Substitutions in a nanobody designed against a bacterial YdhG-like protein

An arginine projects from a strand of the target, a bacterial YdhG-like domain-containing protein, at a site otherwise formed largely by helices and loops rich in acidic residues and alanines. Variants of a nanobody (VHH) directed at this site were ranked in successive rounds. All structures and effects on binding described here were computed, and none was measured.

Target sequence: MSDLKTQPTGASVDAFIDGLDSERRREESRRLVEILRDVTGEEPEMWGEKIVGFGRYHYRYASGHEGDWMRIGFAPSKRHLSLYCMGGAADAHADILGRLGPHRTGSGCVYVTRLDRVDEGVLRELFEANLARLAATYDD

Starting nanobody sequence: QLQLVESGGGLVQAGGSLRLSCTASGSVRREGWFRQGPGKEREFVAYITVDTGKTFYADSVKGRFTISRDNAKNTLYLQMNSLKSEDTAVYYCAARRLNGKYRLVWGKGTRVTVSS

Predicted starting complex, target first:
């Protein structure tokens, strides 16, 4: 059986953000919520203990394992902001990523150290591209 | 209820051009084109945000395709130039309702065949 156990929890997103130790991480997280609310038209919800997610889709692997995941989201940490915005394709949208500013990619995430070092317009472009990719597969 | 009607598909030789149209029956926030080739998964082609005019393109079509909109006619266009055989697909218009969640409404599609 799969151990993919991260689920929506119903916990308060505001409380999670207010509880972050770093003022910068709190400010960055509030800004990301504003951006993603606008891009998705969705309200944020907590996934597990640390992921703020927007929207959902249902996946089904060839193995028969299935579940729900967020369409887009983020997780703040001391070292970086993890952006869940690649739909599992780490090198997708290479042209957009090349214009974003400092970042790393891996495991379906984009990692940025500081939100103020990335181009917000390009970040919105990346979020839109991710949503369009998921729509092609999961909408209908 | 939002409806999307595509037109402009057809047969064209490689190197040629076509212009697709999509007329929407109601207000939209974002509108775009997707395509599904023979035996392939549906993929994103191009997208436009109605209020800002900002456009986004798949890497495979950049420089060859141009998305645009006539707001007075509530009509979306895709100008396709320098067509290649791999552009052969059913092209779908899709839109996000102006005050809706992100989930897209889809048209029925228009077929484009690029012959060599």
């Amino acid at each position: 059986m799969s151990d993919l156990k991260t689920q929506p929890t119903g916990a308060s997103v505001d409380a999670f953000i207010d509880g972050l130790d770093s003022e910068r991480r709190r400010e960055e997280s509030r800004r990301l919520v504003e951006i993603l609310r606008d891009v998705t038209g969705e309200e944020p919800e907590m996934w597990g203990e640390k992921i703020v997610g927007f929207g959902r889709y249902h996946y089904r692997y060839a193995s028969g394992h299935e579940g729900d995941w967020m369409r887009i989201g983020f997780a703040p940490s001391k070292r970086h902001l993890s952006l869940y915005c690649m739909g599992g394709a780490a090198d997708a949208h290479a042209d957009i990523l090349g214009r974003l500013g400092p970042h790393r990619t891996g495991s379906g995430c984009v990692y940025v150290t500081r939100l103020d070092r990335v181009d917000e317009g390009v970040l919105r472009e990346l979020f839109e591209a991710n949503l369009a990719r998921l729509a092609a597969t999961y909408d209908d | 209820q939002l409806q999307l009607v595509e037109s402009g598909g057809g047969l064209v030789q490689a190197g040629g051009s076509l212009r697709l149209s999509c007329t929407a029956s109601g207000s939209v926030r974002r509108e775009g084109w997707f395509r599904q080739g023979p035996g392939k998964e549906r993929e994103f082609v191009a997208y436009i945000t109605v209020d800002t005019g900002k456009t986004f393109y798949a890497d495979s079509v950049k420089g060859r395709f141009t998305i645009s909109r006539d707001n007075a006619k509530n009509t979306l266009y895709l100008q396709m130039n320098s067509l290649k055989s791999e552009d052969t697909a059913v092209y779908y218009c899709a839109a996000r309702r102006l005050n809706g969640k992100y989930r897209l409404v889809w048209g029925k599609g228009t077929r484009v065949t690029v012959s060599s």

Residues were numbered sequentially along each chain, not by an antibody convention. All substitutions were in the nanobody, and each variant was compared with the parent sequence, meaning the best design up to that point.

In round 1, K54A with R103E greatly reduced predicted binding. Nanobody K54 had only grazed target G121 and E125, while R103 had formed a salt bridge with target D139 near the like charge of target R71. Glutamate could have traded one repulsion for another, but the variant could not be placed reliably and the two effects were not separated.

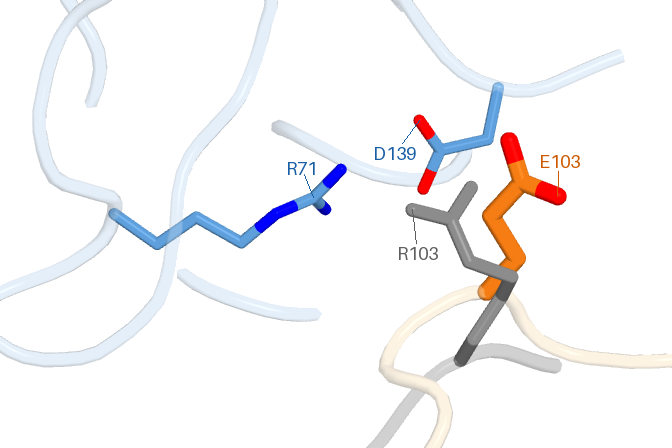
R103E is shown with target R71 and D139, with the old side chain in gray, the new one in orange and target residues in blue. Here and below, any dashes link polar atoms that lie close in one sampled model; the description keeps to bonds found in a majority of the models.

Round 2 combined F56R and L104P, and predicted binding was sharply reduced. Nanobody F56 had rested against target E125, and L104 against target A135. No dependable complex emerged. Either a charge replacing the ring or a proline constraining the backbone could have been responsible.

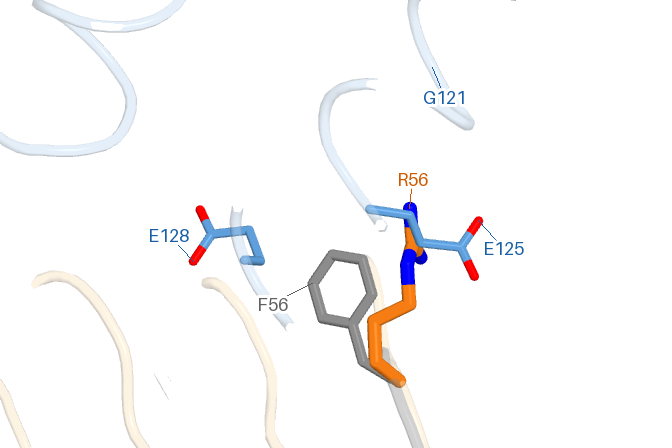
F56R is shown with target G121, E125 and E128, with the variant laid onto the parent's pose.

Y102R and R103S, in round 3, reduced predicted binding. Nanobody Y102 had lain against target T40, R71 and L131, with a hydrogen bond to R71 and a backbone hydrogen bond to T40. The new arrangement was uncertain, but arginine may have been repelled by target R71, and serine could not keep the salt bridge to target D139.

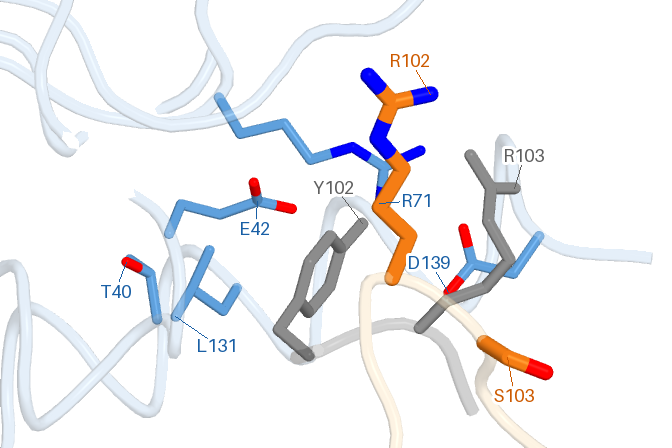
Y102R and R103S are shown with target T40, E42, R71, L131 and D139, with the variant laid onto the parent's pose.

Round 4 tested R96N, which reduced predicted binding. The arginine had hydrogen-bonded to the backbone of target V39 and leaned on T40. Asparagine was probably too short to do the same, although its position was poorly defined.

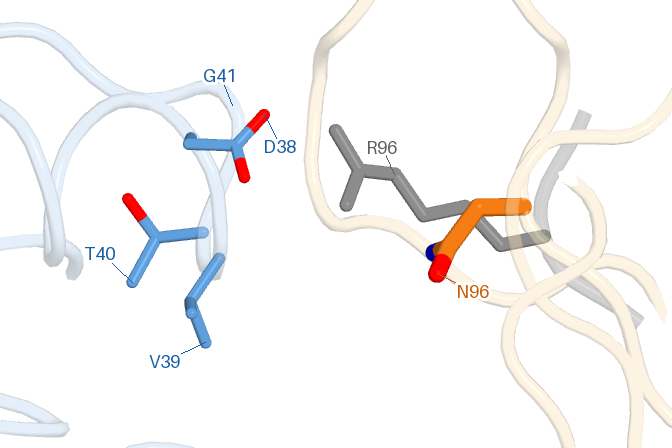
R96N is shown with target D38, V39, T40 and G41.

With Y102I in round 5, predicted binding improved. Isoleucine gave up the hydrogen bond to target R71 but kept the packing against T40, R71 and L131, and added packing and a backbone hydrogen bond with E42. A compact, branched side chain apparently fitted here better than the ring. Elsewhere, nanobody L104 gained a backbone hydrogen bond to target D139, while R103 lost its salt bridge to that residue. Y102I was carried forward.

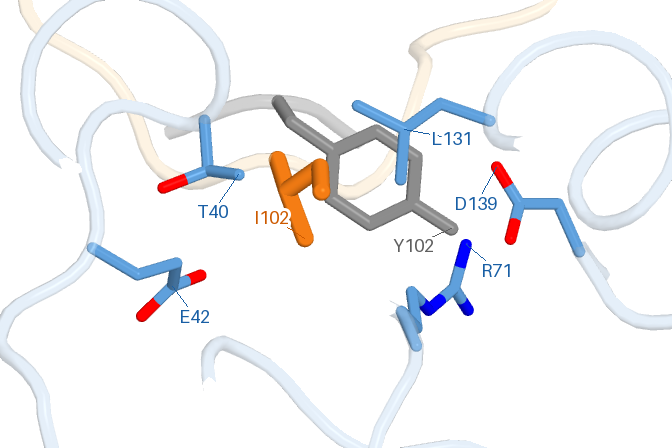
Y102I is shown with target T40, E42, R71, L131 and D139.

In round 6, F56V with I102V strongly reduced predicted binding. In the parent sequence, F56 had covered target E125 and E128, and I102 had occupied the site beside target L131. Both substitutions removed nonpolar bulk, so lost packing was a plausible cause, but there was no reliable structure to confirm it.

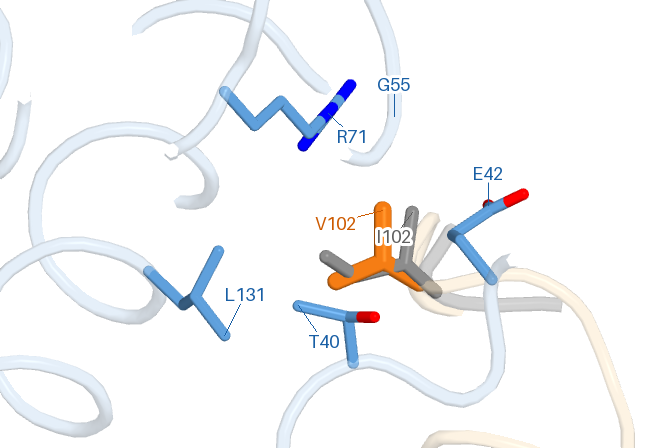
I102V is shown with target T40, E42, G55, R71 and L131.

Round 7 paired I102Y with R103K, and predicted binding was greatly reduced. Tyrosine reversed the favorable substitution of round 5, and lysine replaced an arginine that had lain against target D139. With no well-defined complex, the share of each remained unclear.

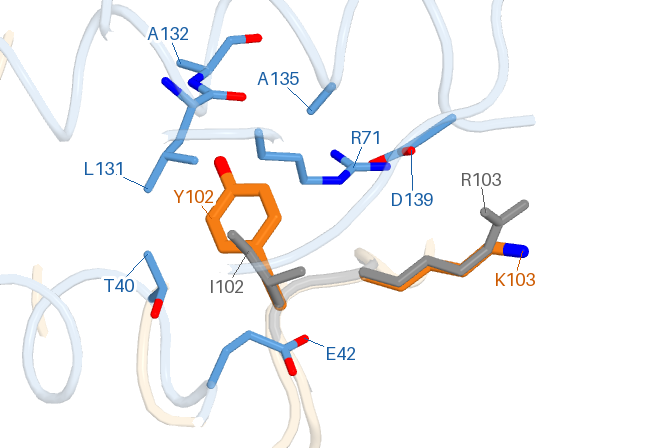
I102Y and R103K are shown with target T40, E42, R71, L131, A132, A135 and D139.

Y47H and F56M, in round 8, improved predicted binding. Nanobody Y47 had lacked a consistent partner, whereas histidine met target E128. At position 56, the contacts shifted from target E125 and E128 to E128 and A129, perhaps because flexible methionine could follow the helix surface. Nanobody W106 also regained a contact with target A135. Both substitutions entered the parent sequence.

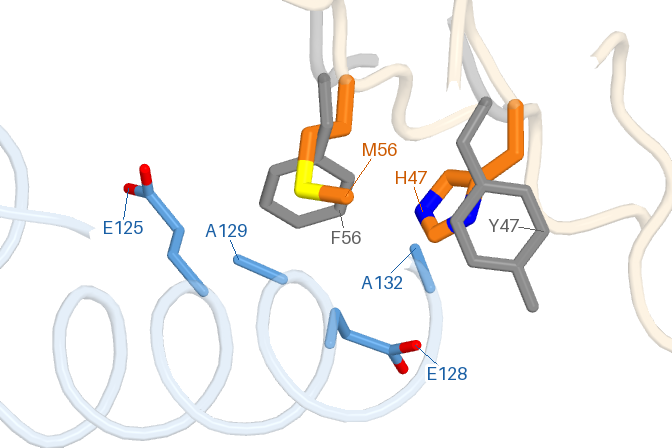
F56M and Y47H are shown with target E125, E128, A129 and A132.

The reversion H47Y in round 9 left predicted binding essentially unchanged. Tyrosine now lay against target E128 as histidine had, suggesting that either ring served and that methionine accounted for most of the preceding gain. The parent sequence kept H47.

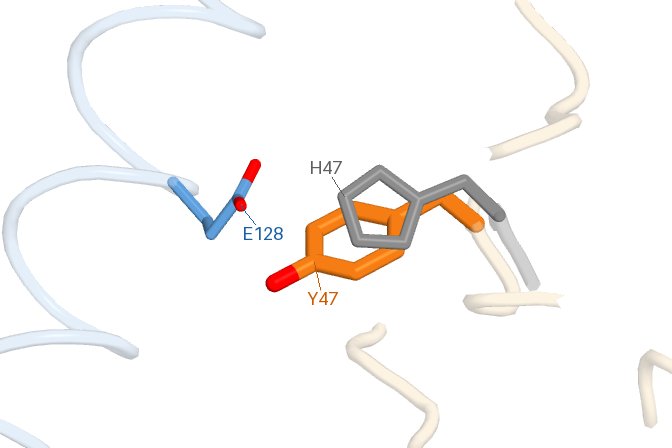
H47Y is shown with target E128.

Round 10 introduced G100K, and predicted binding was reduced. Glycine had skimmed target G41, and lysine made only marginal contact with T40 and G41. These contacts did not explain the loss, though the nanobody loop may have depended on the backbone freedom of glycine.

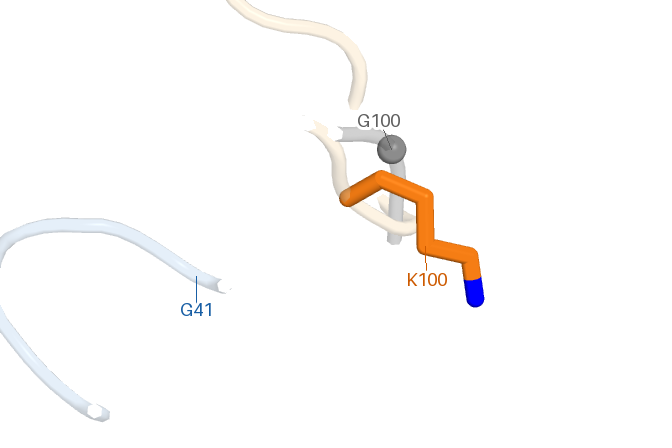
G100K is shown with target G41.

In round 11, R30Y with I102K sharply reduced predicted binding. Tyrosine removed a salt bridge to target E128, and lysine put a positive charge where isoleucine had nestled against target R71 and L131. Either could have contributed, and the variant had no trustworthy placement.

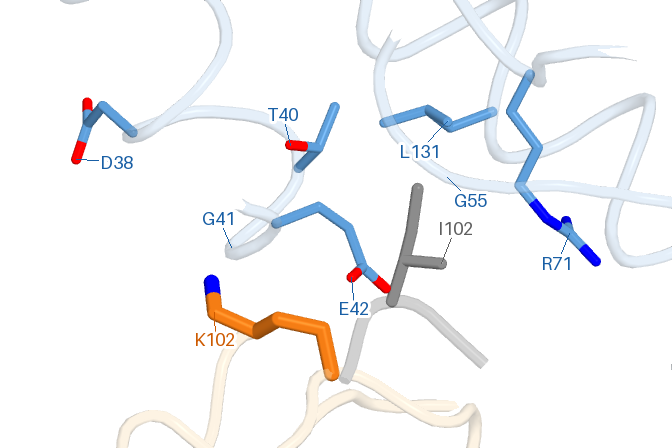
I102K is shown with target D38, T40, G41, E42, G55, R71 and L131.

With R103K alone in round 12, predicted binding was about the same. Arginine had formed a salt bridge with target D140 while lying near target R71, whereas lysine rested on D139. The lost attraction and the relieved repulsion may have offset each other. R103 was retained.

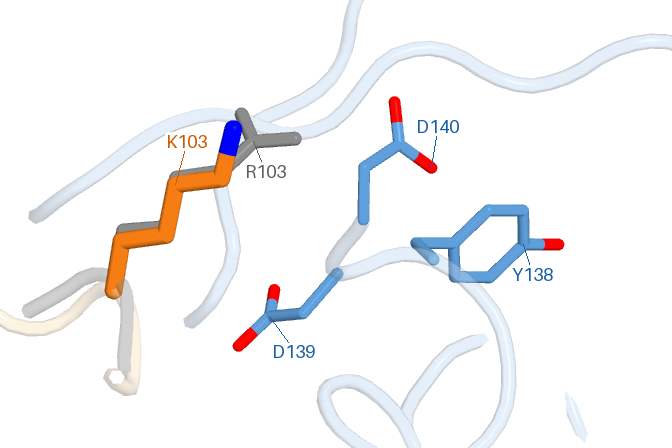
R103K is shown with target Y138, D139 and D140.

Round 13 combined R30S and K54A, which improved predicted binding. Serine scarcely reached target E128, but neighboring nanobody R29 took over the salt bridge. Alanine settled against target E125, where lysine had made no lasting contact, and nanobody F44 and H47 gained contacts with target R133 and A132, respectively. Smaller side chains may have let the nanobody reseat on the helix. Neither substitution was tested alone, and both were carried forward.

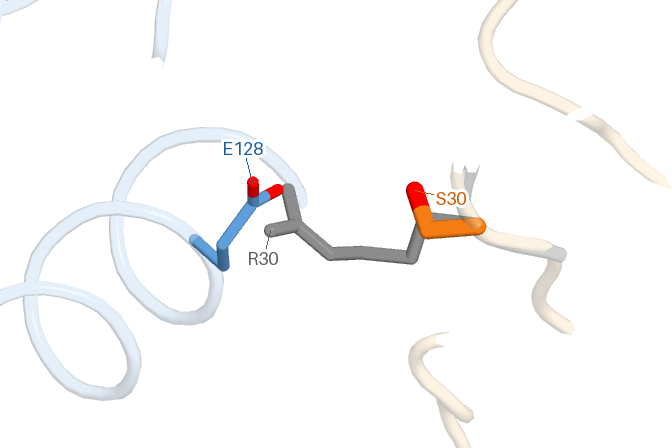
R30S is shown with target E128, with the earlier nanobody laid onto the new pose.

R96T, in round 14, greatly reduced predicted binding. Arginine had linked the backbone of target V39, through a hydrogen bond, with target E128, through a salt bridge. The variant's placement was uncertain, but threonine, like asparagine, presumably lacked the necessary reach and charge.

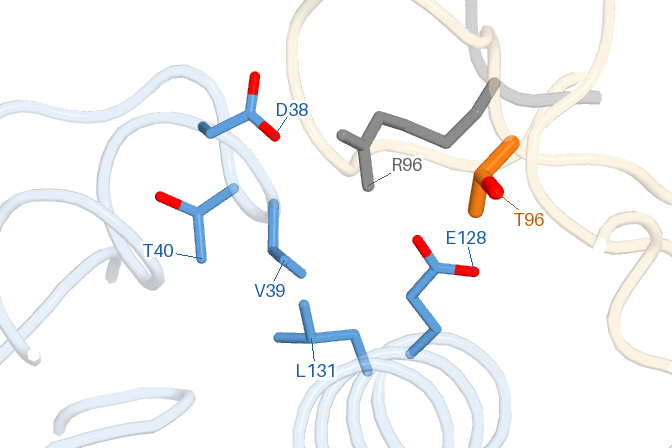
R96T is shown with target D38, V39, T40, E128 and L131.

Round 15 tested I102R, and predicted binding was strongly reduced. Isoleucine had fitted among target T40, E42, R71 and L131, and no convincing complex formed with arginine. The result suggested that a long cationic side chain was poorly tolerated beside R71, despite the nearby E42, in line with rounds 3 and 11.

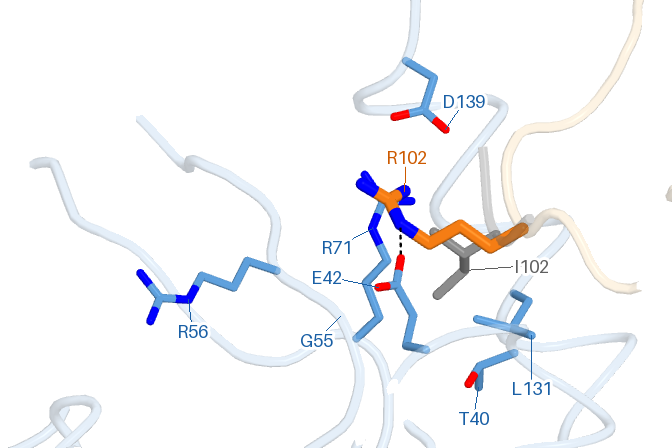
I102R is shown with target T40, E42, G55, R56, R71, L131 and D139.

In round 16, M56F improved predicted binding. Methionine had by then touched only target A129, whereas phenylalanine spanned E128, A129 and A132, and nanobody R96 recovered its contact with target T40. The contrast with rounds 8 and 9 suggested that the preference at position 56 depended on its surroundings, which round 13 had altered. The substitution was kept.

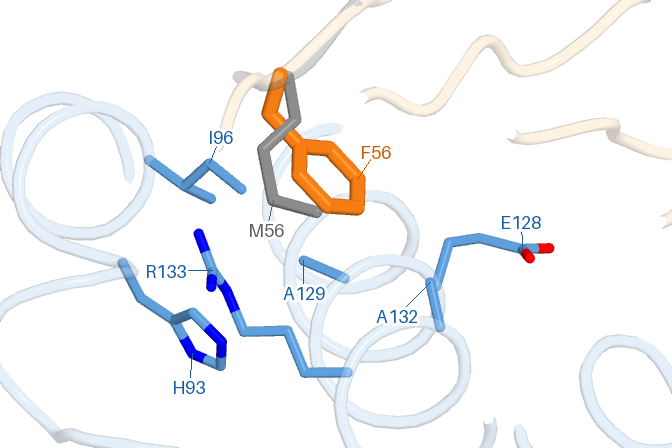
M56F is shown with target H93, I96, E128, A129, A132 and R133.

The round 16 variant was the best overall, differing from the start by R30S, Y47H, K54A and Y102I. Its predicted binding was greatly improved over the start, and its interface was modelled with confidence.

Final nanobody sequence: QLQLVESGGGLVQAGGSLRLSCTASGSVRSEGWFRQGPGKEREFVAHITVDTGATFYADSVKGRFTISRDNAKNTLYLQMNSLKSEDTAVYYCAARRLNGKIRLVWGKGTRVTVSS

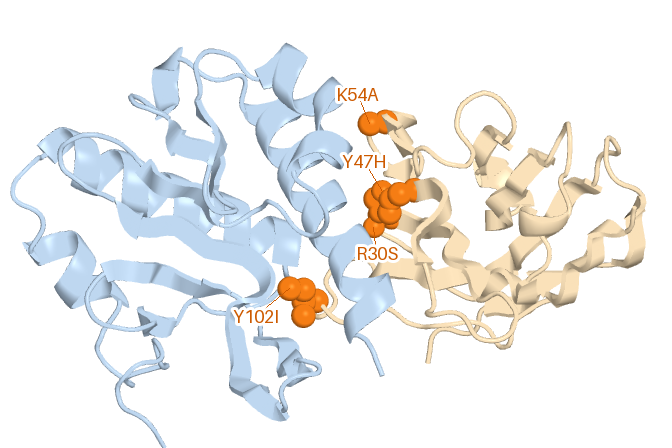
The final complex is shown with the target in pale blue, the nanobody in pale orange and the side chains that differ from the start as orange spheres.

Taken together, the predictions favored a nanobody anchored by isoleucine at 102, against target T40, E42, R71 and L131, and by arginine at 96, reaching the backbone of target V39 and T40. The alanine-rich target helix was covered by the aromatic and aliphatic side chains of nanobody F34, F44, F56, L104 and W106, with histidine or tyrosine acceptable at 47. Small residues at 30 and 54 were favored as a pair, and alongside them phenylalanine outranked methionine at 56. Basic residues complemented the surrounding acids: nanobody R29 paired with target D38 and E128, K62 with target D95, and R103 with target D140, although lysine also served at 103.

The predictions disfavored arginine or tyrosine at 102, short polar residues at 96 and lysine in place of G100. Valine or lysine at 102, valine or arginine at 56, glutamate or serine at 103, tyrosine at 30 and proline at 104 also warranted caution, though they were tested only in pairs.